# Minibinder variants against a DUF2283 domain-containing protein

Target, a DUF2283 domain-containing protein: MKVIYDSETDTLTVVFTDTPVAESDEDKPGVILDYDAAGNLVSLEILDASRRVGLPHGIEYQVIPSGVSL

Starting minibinder: SNEAGRRLPERTLEIVLEKPLYKAKIILEKEGEEEIVEKVYELAEERFEDVVEEGYEDVNEAEERLAEMIEEIIEELLA

Every structure and every verdict on binding here was predicted, not measured.

## R11N

R11N, in the binder's first helix, left the modelled interaction about as strong as that of the starting design, which remained the reference for comparison. Arginine had formed a salt bridge with target D25, whereas the shorter, neutral asparagine only grazed target S24 and D25. The bridge therefore appeared dispensable.

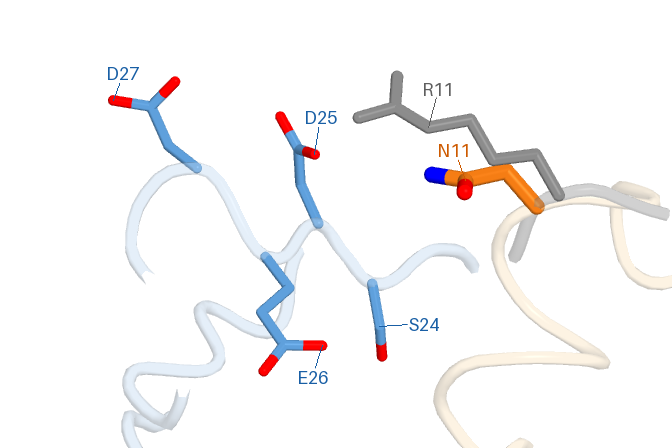
R11N, with the old side chain in gray, the new one in orange, and target S24, D25, E26 and D27 in blue. The close-ups each come from a single predicted structure, whose polar contacts are dashed; the text follows the consensus of the predictions, so the two can differ.

## Y22R

With Y22R in helix 1, the design was less likely to bind, by the model. The tyrosine had rested against target T11, L47 and D48 and hydrogen-bonded to the backbone of D48. The variant could not be placed reliably, but a flexible, charged arginine was plausibly a poor substitute for a flat ring beside the target's leucine.

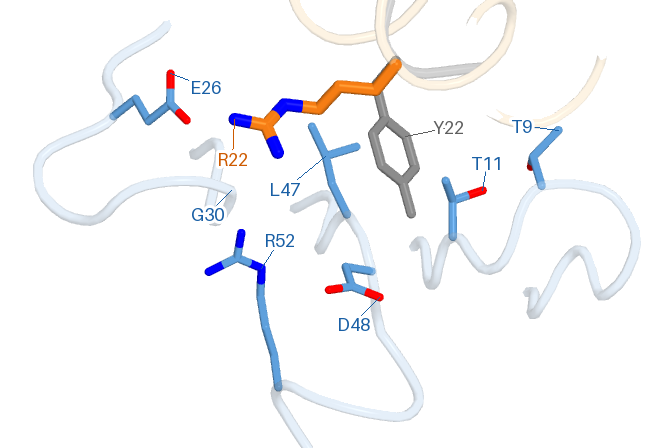
Y22R overlaid on the reference pose, near target T9, T11, L47 and D48.

## R11Q, I15A, Y22R and D58W

Together, R11Q, I15A, Y22R and D58W were computed to be unfavorable. Alanine removed most of a helix 1 side chain that had lain across target S24, D25, E26 and I32, while tryptophan enlarged a loop residue at the edge of target V21. No dependable pose emerged. Y22R had been unfavorable alone, so the effects of the other replacements remained unknown.

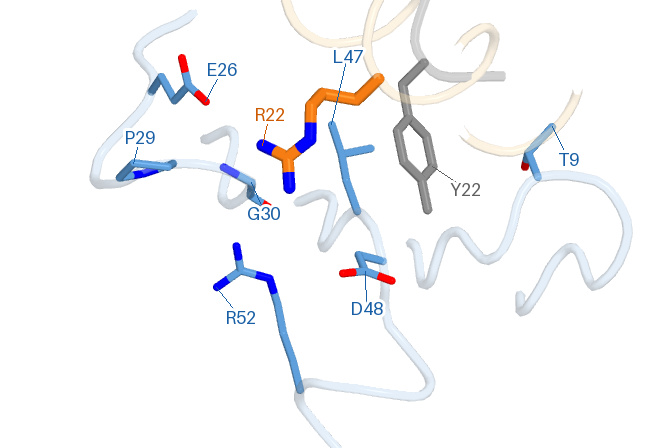
Y22R in the combined variant, with target T9, E26, L47 and D48.

## L8R, R11K, E18D and D58E

The modelled interaction got weaker with L8R, R11K, E18D and D58E. L8R put a charge where a loop leucine had touched target A22. The others kept their charges but changed their reach toward target D25, L47 and V21, respectively. Losing nonpolar contact may have mattered, although the variant's position was too uncertain to tell.

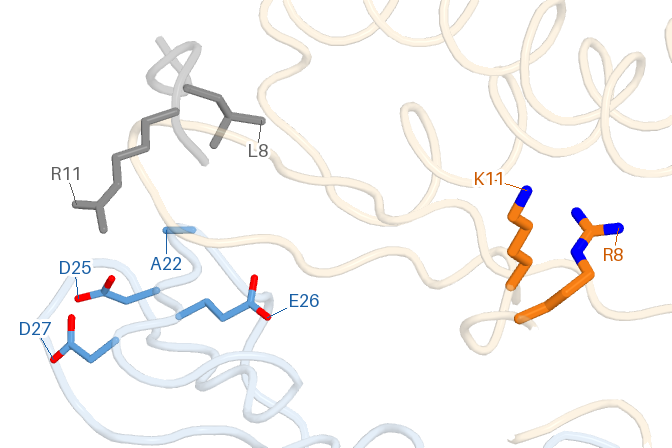
L8R and R11K overlaid on the reference pose, beside target A22, D25, E26 and D27.

## K23R

K23R, in helix 1, made no appreciable difference to predicted binding and was not kept. Lysine had contacted target T9 and T11; arginine preserved the charge and the T9 contact. Binder I27 also left target T9, and binder V59 lost its backbone hydrogen bond to target V21. Those losses may have been offset as binder E63 moved away from the similarly charged target E45.

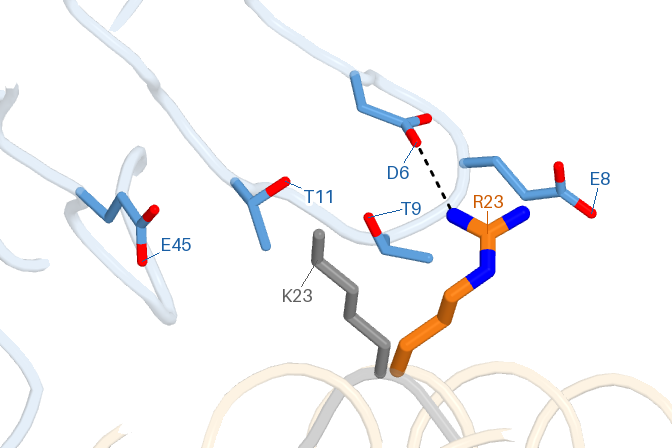
K23R among target D6, E8, T9, T11 and E45.

## Y22H

The Y22H variant was about as likely to bind as the reference, by the model, and was set aside. Histidine stayed against target L47 and hydrogen-bonded to the target backbone at T9 instead of D48. Elsewhere, binder K23 left target T11, binder V59 lost its backbone bond, and binder E63 drew away from target E45. Compared with Y22R, this suggested that the position suited a ring able to form hydrogen bonds.

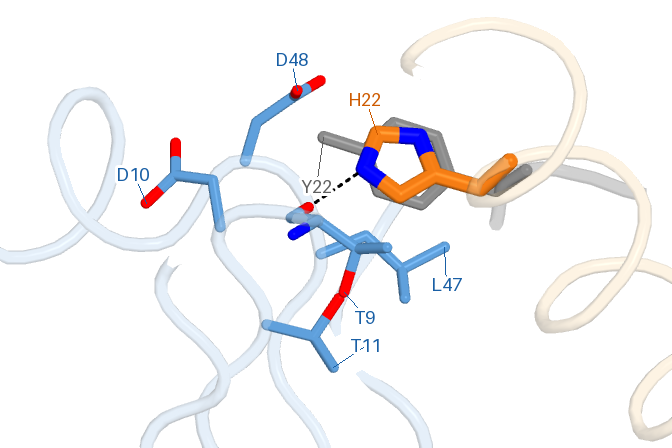
Y22H with target T9, D10, T11, L47 and D48.

## E18Y, K23H, D58M and N60Y

Combining E18Y, K23H, D58M and N60Y weakened the modelled interaction. E18Y removed an acid close to target E26, which might have eased repulsion, while K23H shortened a side chain lying against target T9 and T11. Binder D58 and N60 had only brushed target V21. With no trustworthy pose, the decline could not be traced to any one replacement.

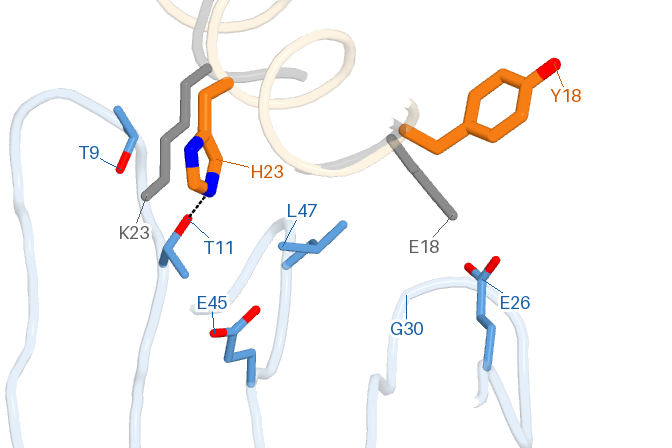
K23H and E18Y near target T9, T11, E26, E45 and L47.

## I15N

On its own, I15N was computed to be unfavorable. The isoleucine had covered target S24, D25 and E26 and reached the hydrophobic target I32. The variant had no well-defined placement, but the smaller, polar asparagine probably supplied too little nonpolar surface for this patch.

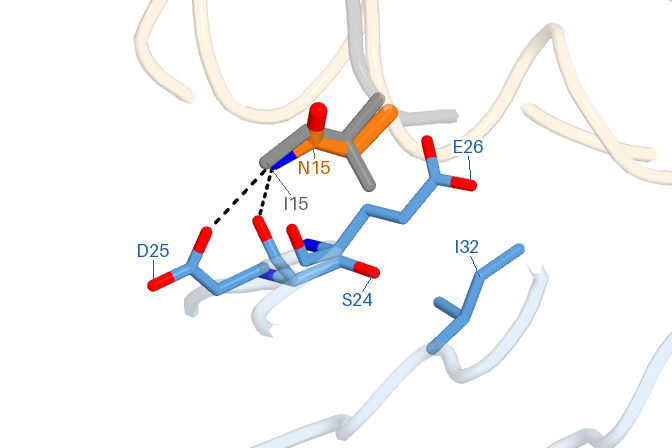
I15N facing target S24, D25, E26 and I32.

## T12V, E18N, K19R and K30L

T12V, E18N, K19R and K30L, all in helix 1, made binding less likely, by the model. Valine removed a hydroxyl beside target E23 and S24, asparagine neutralized an acid near target E26, and arginine reshaped the salt-bridge partner of target E45. Leucine could not reproduce lysine's hydrogen bonding to the backbone of target S7 and E8. That was one plausible cost, though the complex was not predicted with confidence.

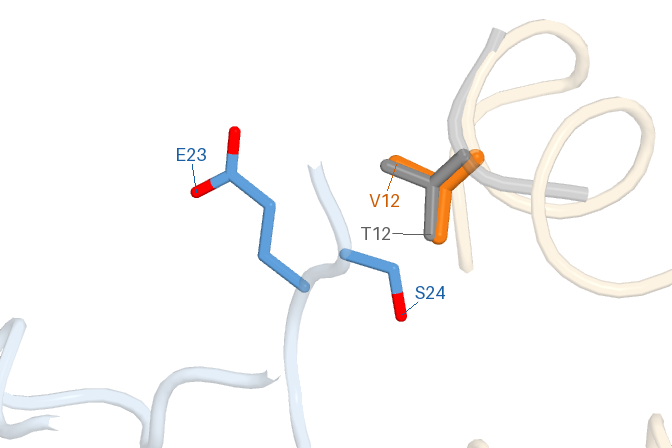
T12V overlaid on the reference pose, next to target E23 and S24.

## I15R, Y22R, K30N and D58S

The variant carrying I15R, Y22R, K30N and D58S had a weaker modelled interaction. It introduced charges at positions that had faced the hydrophobic target I32 and L47, shortened the side chain reaching target S7 and E8, and trimmed the loop near target V21. Its pose was unresolved, and Y22R alone may have been enough to explain the outcome.

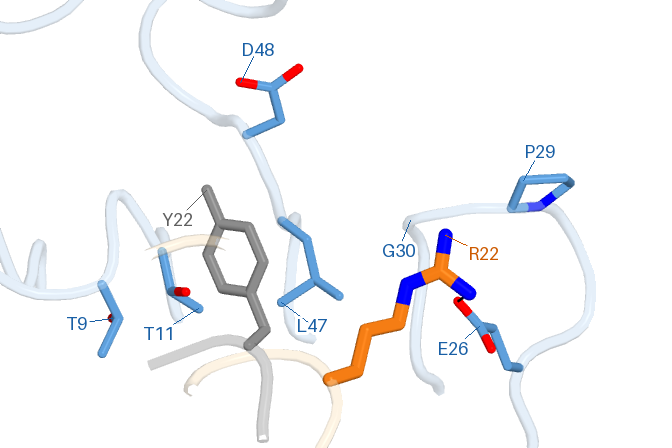
Y22R in this variant, surrounded by target T9, T11, E26, L47 and D48.

## K19N

K19N left the design less likely to bind, by the model. This helix 1 lysine had lain along target I32 and E45 and formed a salt bridge with E45. Although the variant gave no reliable structure of the complex, asparagine presumably lacked both the length and the charge for that role. The starting design was still the reference.

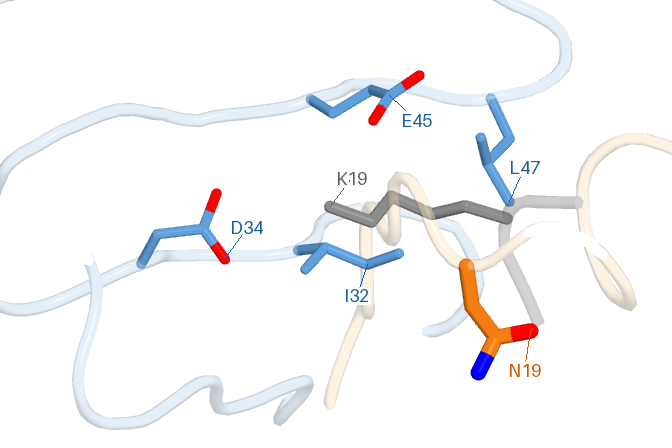
K19N overlaid on the reference pose, with target I32, D34, E45 and L47.

## I26K, K39R, E53G and D58Y

With I26K, K39R, E53G and D58Y, the modelled interaction got much stronger, and all four replacements entered the new reference. In the binder's loop, D58 had hardly reached target V21, whereas Y58 lay against target P20, V21 and A22, a nonpolar stretch well suited to an aromatic ring. Binder K26 kept the contact with target T9 and brought a positive charge to an acidic region. R39 and G53, in helix 2, made no lasting target contact.

Binder P9 also met target E23, binder K30 settled against target E8, and binder Y22 gained a hydrogen bond to the backbone of target T9, while binder I15 left target I32. The new tyrosine and lysine were both plausible contributors, but neither was tested alone.

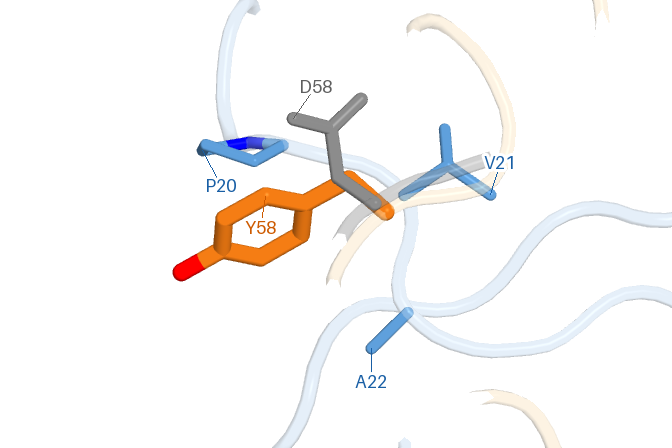
D58Y alongside target P20, V21 and A22.

## E57L

The loop replacement E57L was computed to be roughly neutral and was not carried forward. Glutamate and leucine each only skimmed target A22, so the position seemed peripheral. Binder Y22 gained a hydrogen bond to the backbone of target D10, without evident benefit.

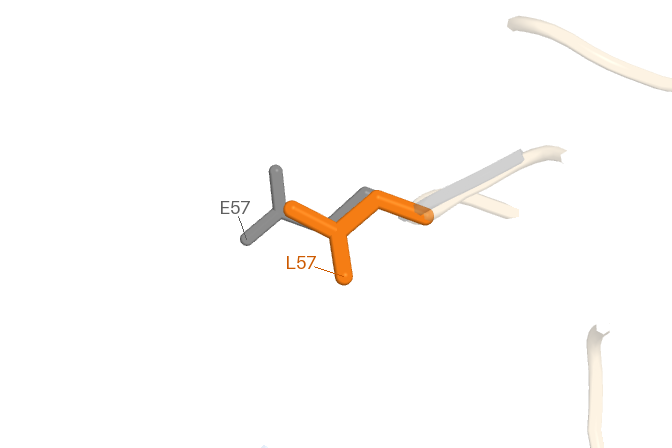
E57L, with no target residue near enough to be drawn.

## K30T

After K30T, the design was far less likely to bind, by the model. The lysine had extended from helix 1 to hydrogen-bond with the backbone of target S7 and E8 and to lean on E8. No convincing pose was found for the variant. Threonine was probably too short to reach this target loop, and its branched side chain is also less suited to a helix.

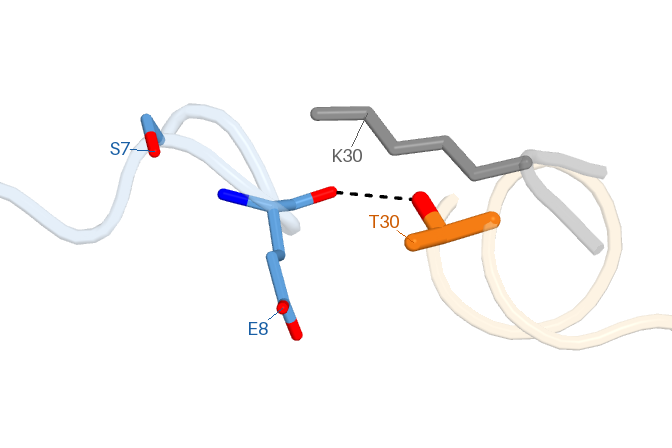
K30T opposite target S7 and E8.

## K26N, I27S, K30Y and V59S

As a group, K26N, I27S, K30Y and V59S were computed to be strongly unfavorable. The first three altered the part of helix 1 that had held target S7, E8 and T9. V59S, in helix 3, removed nonpolar bulk from beside target V21 and E23. The binder's placement became uncertain, perhaps because two separate parts of the interface were disturbed at once.

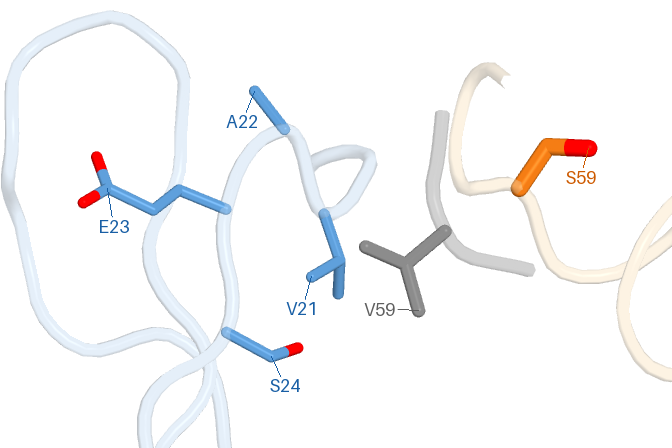
V59S overlaid on the reference pose, near target V21, A22, E23 and S24.

## I15T, K23L, K30N and E57R

I15T, K23L, K30N and E57R gave a weaker modelled interaction. Binder T15 touched target S24 and I32 and hydrogen-bonded to the backbone of target E26, but no longer covered D25. Binder L23 kept the contact with target T9 and gave up the salt bridge to target E45 that lysine had made in this reference. Binder N30 hydrogen-bonded to target E8 but no longer to S7, and binder R57 stayed marginal.

Binder R11, T12 and I27 also lost contacts, although binder Y22 gained a bond to the backbone of target D10. The cost may have been spread over several positions.

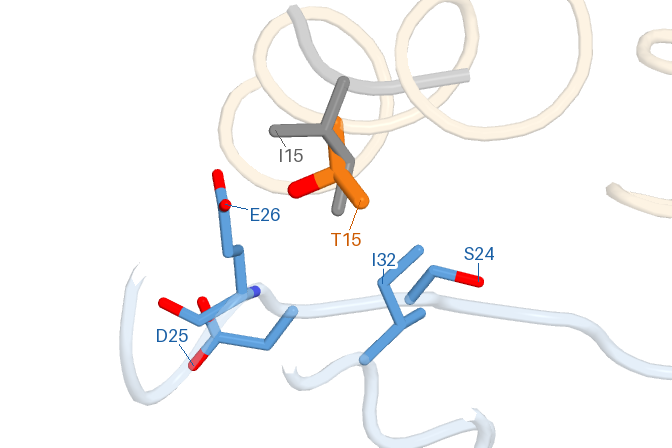
I15T against target S24, D25, E26 and I32.

## K26E, D50E, V52A and Y58T

The modelled interaction became much weaker with K26E, D50E, V52A and Y58T. Binder E26 still touched target T9, but now placed a negative charge near the acidic target E8 and D10. Binder T58 merely grazed target V21, where tyrosine had spanned P20 to A22. The two helix 2 positions stayed out of steady contact.

Binder P9 left target E23 and binder Y22 lost its bond to target T9, while binder I15 returned to target I32. Charge repulsion and loss of the ring were both reasonable explanations, and this variant did not separate them.

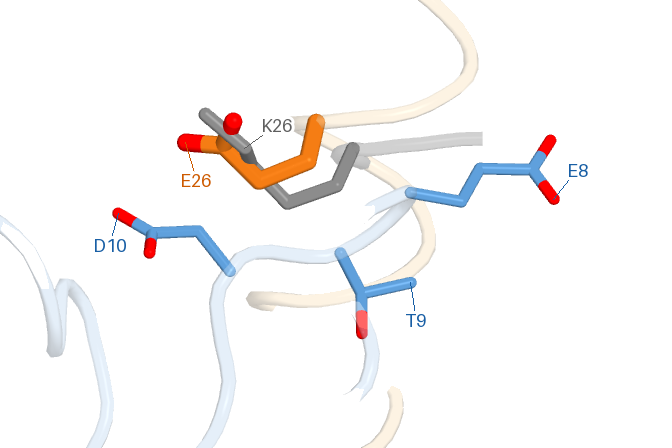
K26E near target E8, T9 and D10.

## V59T

V59T alone made the design much less likely to bind, by the model. Threonine resembles valine in shape but has a hydroxyl in place of a methyl group. It kept the backbone hydrogen bond and the contact with target V21, yet lost target E23. Binder P9 also lost target E23, and binder Y22 its bond to target T9, while binder L8 and I15 gained contacts with target A22 and I32, respectively. The large effect suggested that this position needed a fully nonpolar side chain.

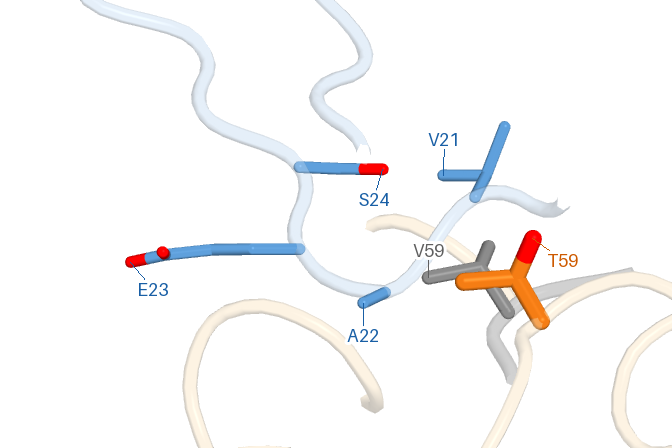
V59T beside target V21, A22, E23 and S24.

## P20T

P20T, in the binder's first helix, was computed to be favorable, and the variant became the reference. Neither residue made sustained contact with the target, so the effect was probably indirect. Proline interrupts a helix's backbone hydrogen bonding, and replacing it may have let the neighboring residues sit better.

Binder L8 gained contact with target A22, binder I15 with target I32, and binder Y22 bonded to the backbone of target D10. Meanwhile, binder P9, E18 and Y58 lost target E23, L47 and V21, respectively. This exchange did not by itself explain the gain.

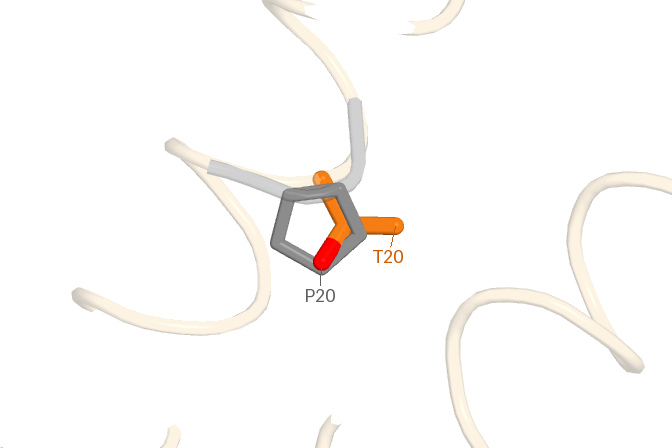
P20T in the binder, with no target residue close enough to show.

## The design with P20T, I26K, K39R, E53G and D58Y

The best design overall: SNEAGRRLPERTLEIVLEKTLYKAKKILEKEGEEEIVERVYELAEERFEDVVGEGYEYVNEAEERLAEMIEEIIEELLA

It was far more likely to bind than the starting design, by the model, and its interface was predicted with confidence.

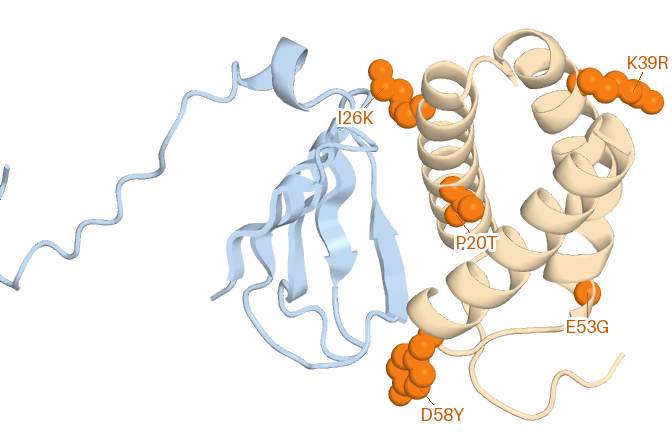
The whole final complex, with the target in pale blue, the binder in pale orange, and side chains that differ from the start as orange spheres.

## What the target wants from a binder

The predictions favored a helix combining nonpolar contacts with long, basic side chains. Binder I15 supplied hydrophobic bulk over target S24 to E26 and I32, binder K19 paired with target E45, and binder K30 reached the target loop at S7 and E8. Binder position 22 suited a hydrogen-bonding ring, tyrosine or histidine, against target L47. Within this helix, threonine was preferred to proline at position 20.

At target P20 to E23, the predictions favored the nonpolar binder V59, with its backbone bonded to target V21. An aromatic binder Y58 beside it and a basic binder K26 near target T9 accompanied the largest predicted gain, though their separate contributions were unknown. Binder positions 11, 23 and 57 tolerated the single replacements tried.

The changes to avoid, by the model, were short polar residues at binder positions 15, 19 and 30, arginine at 22, and even a similarly sized polar side chain at 59.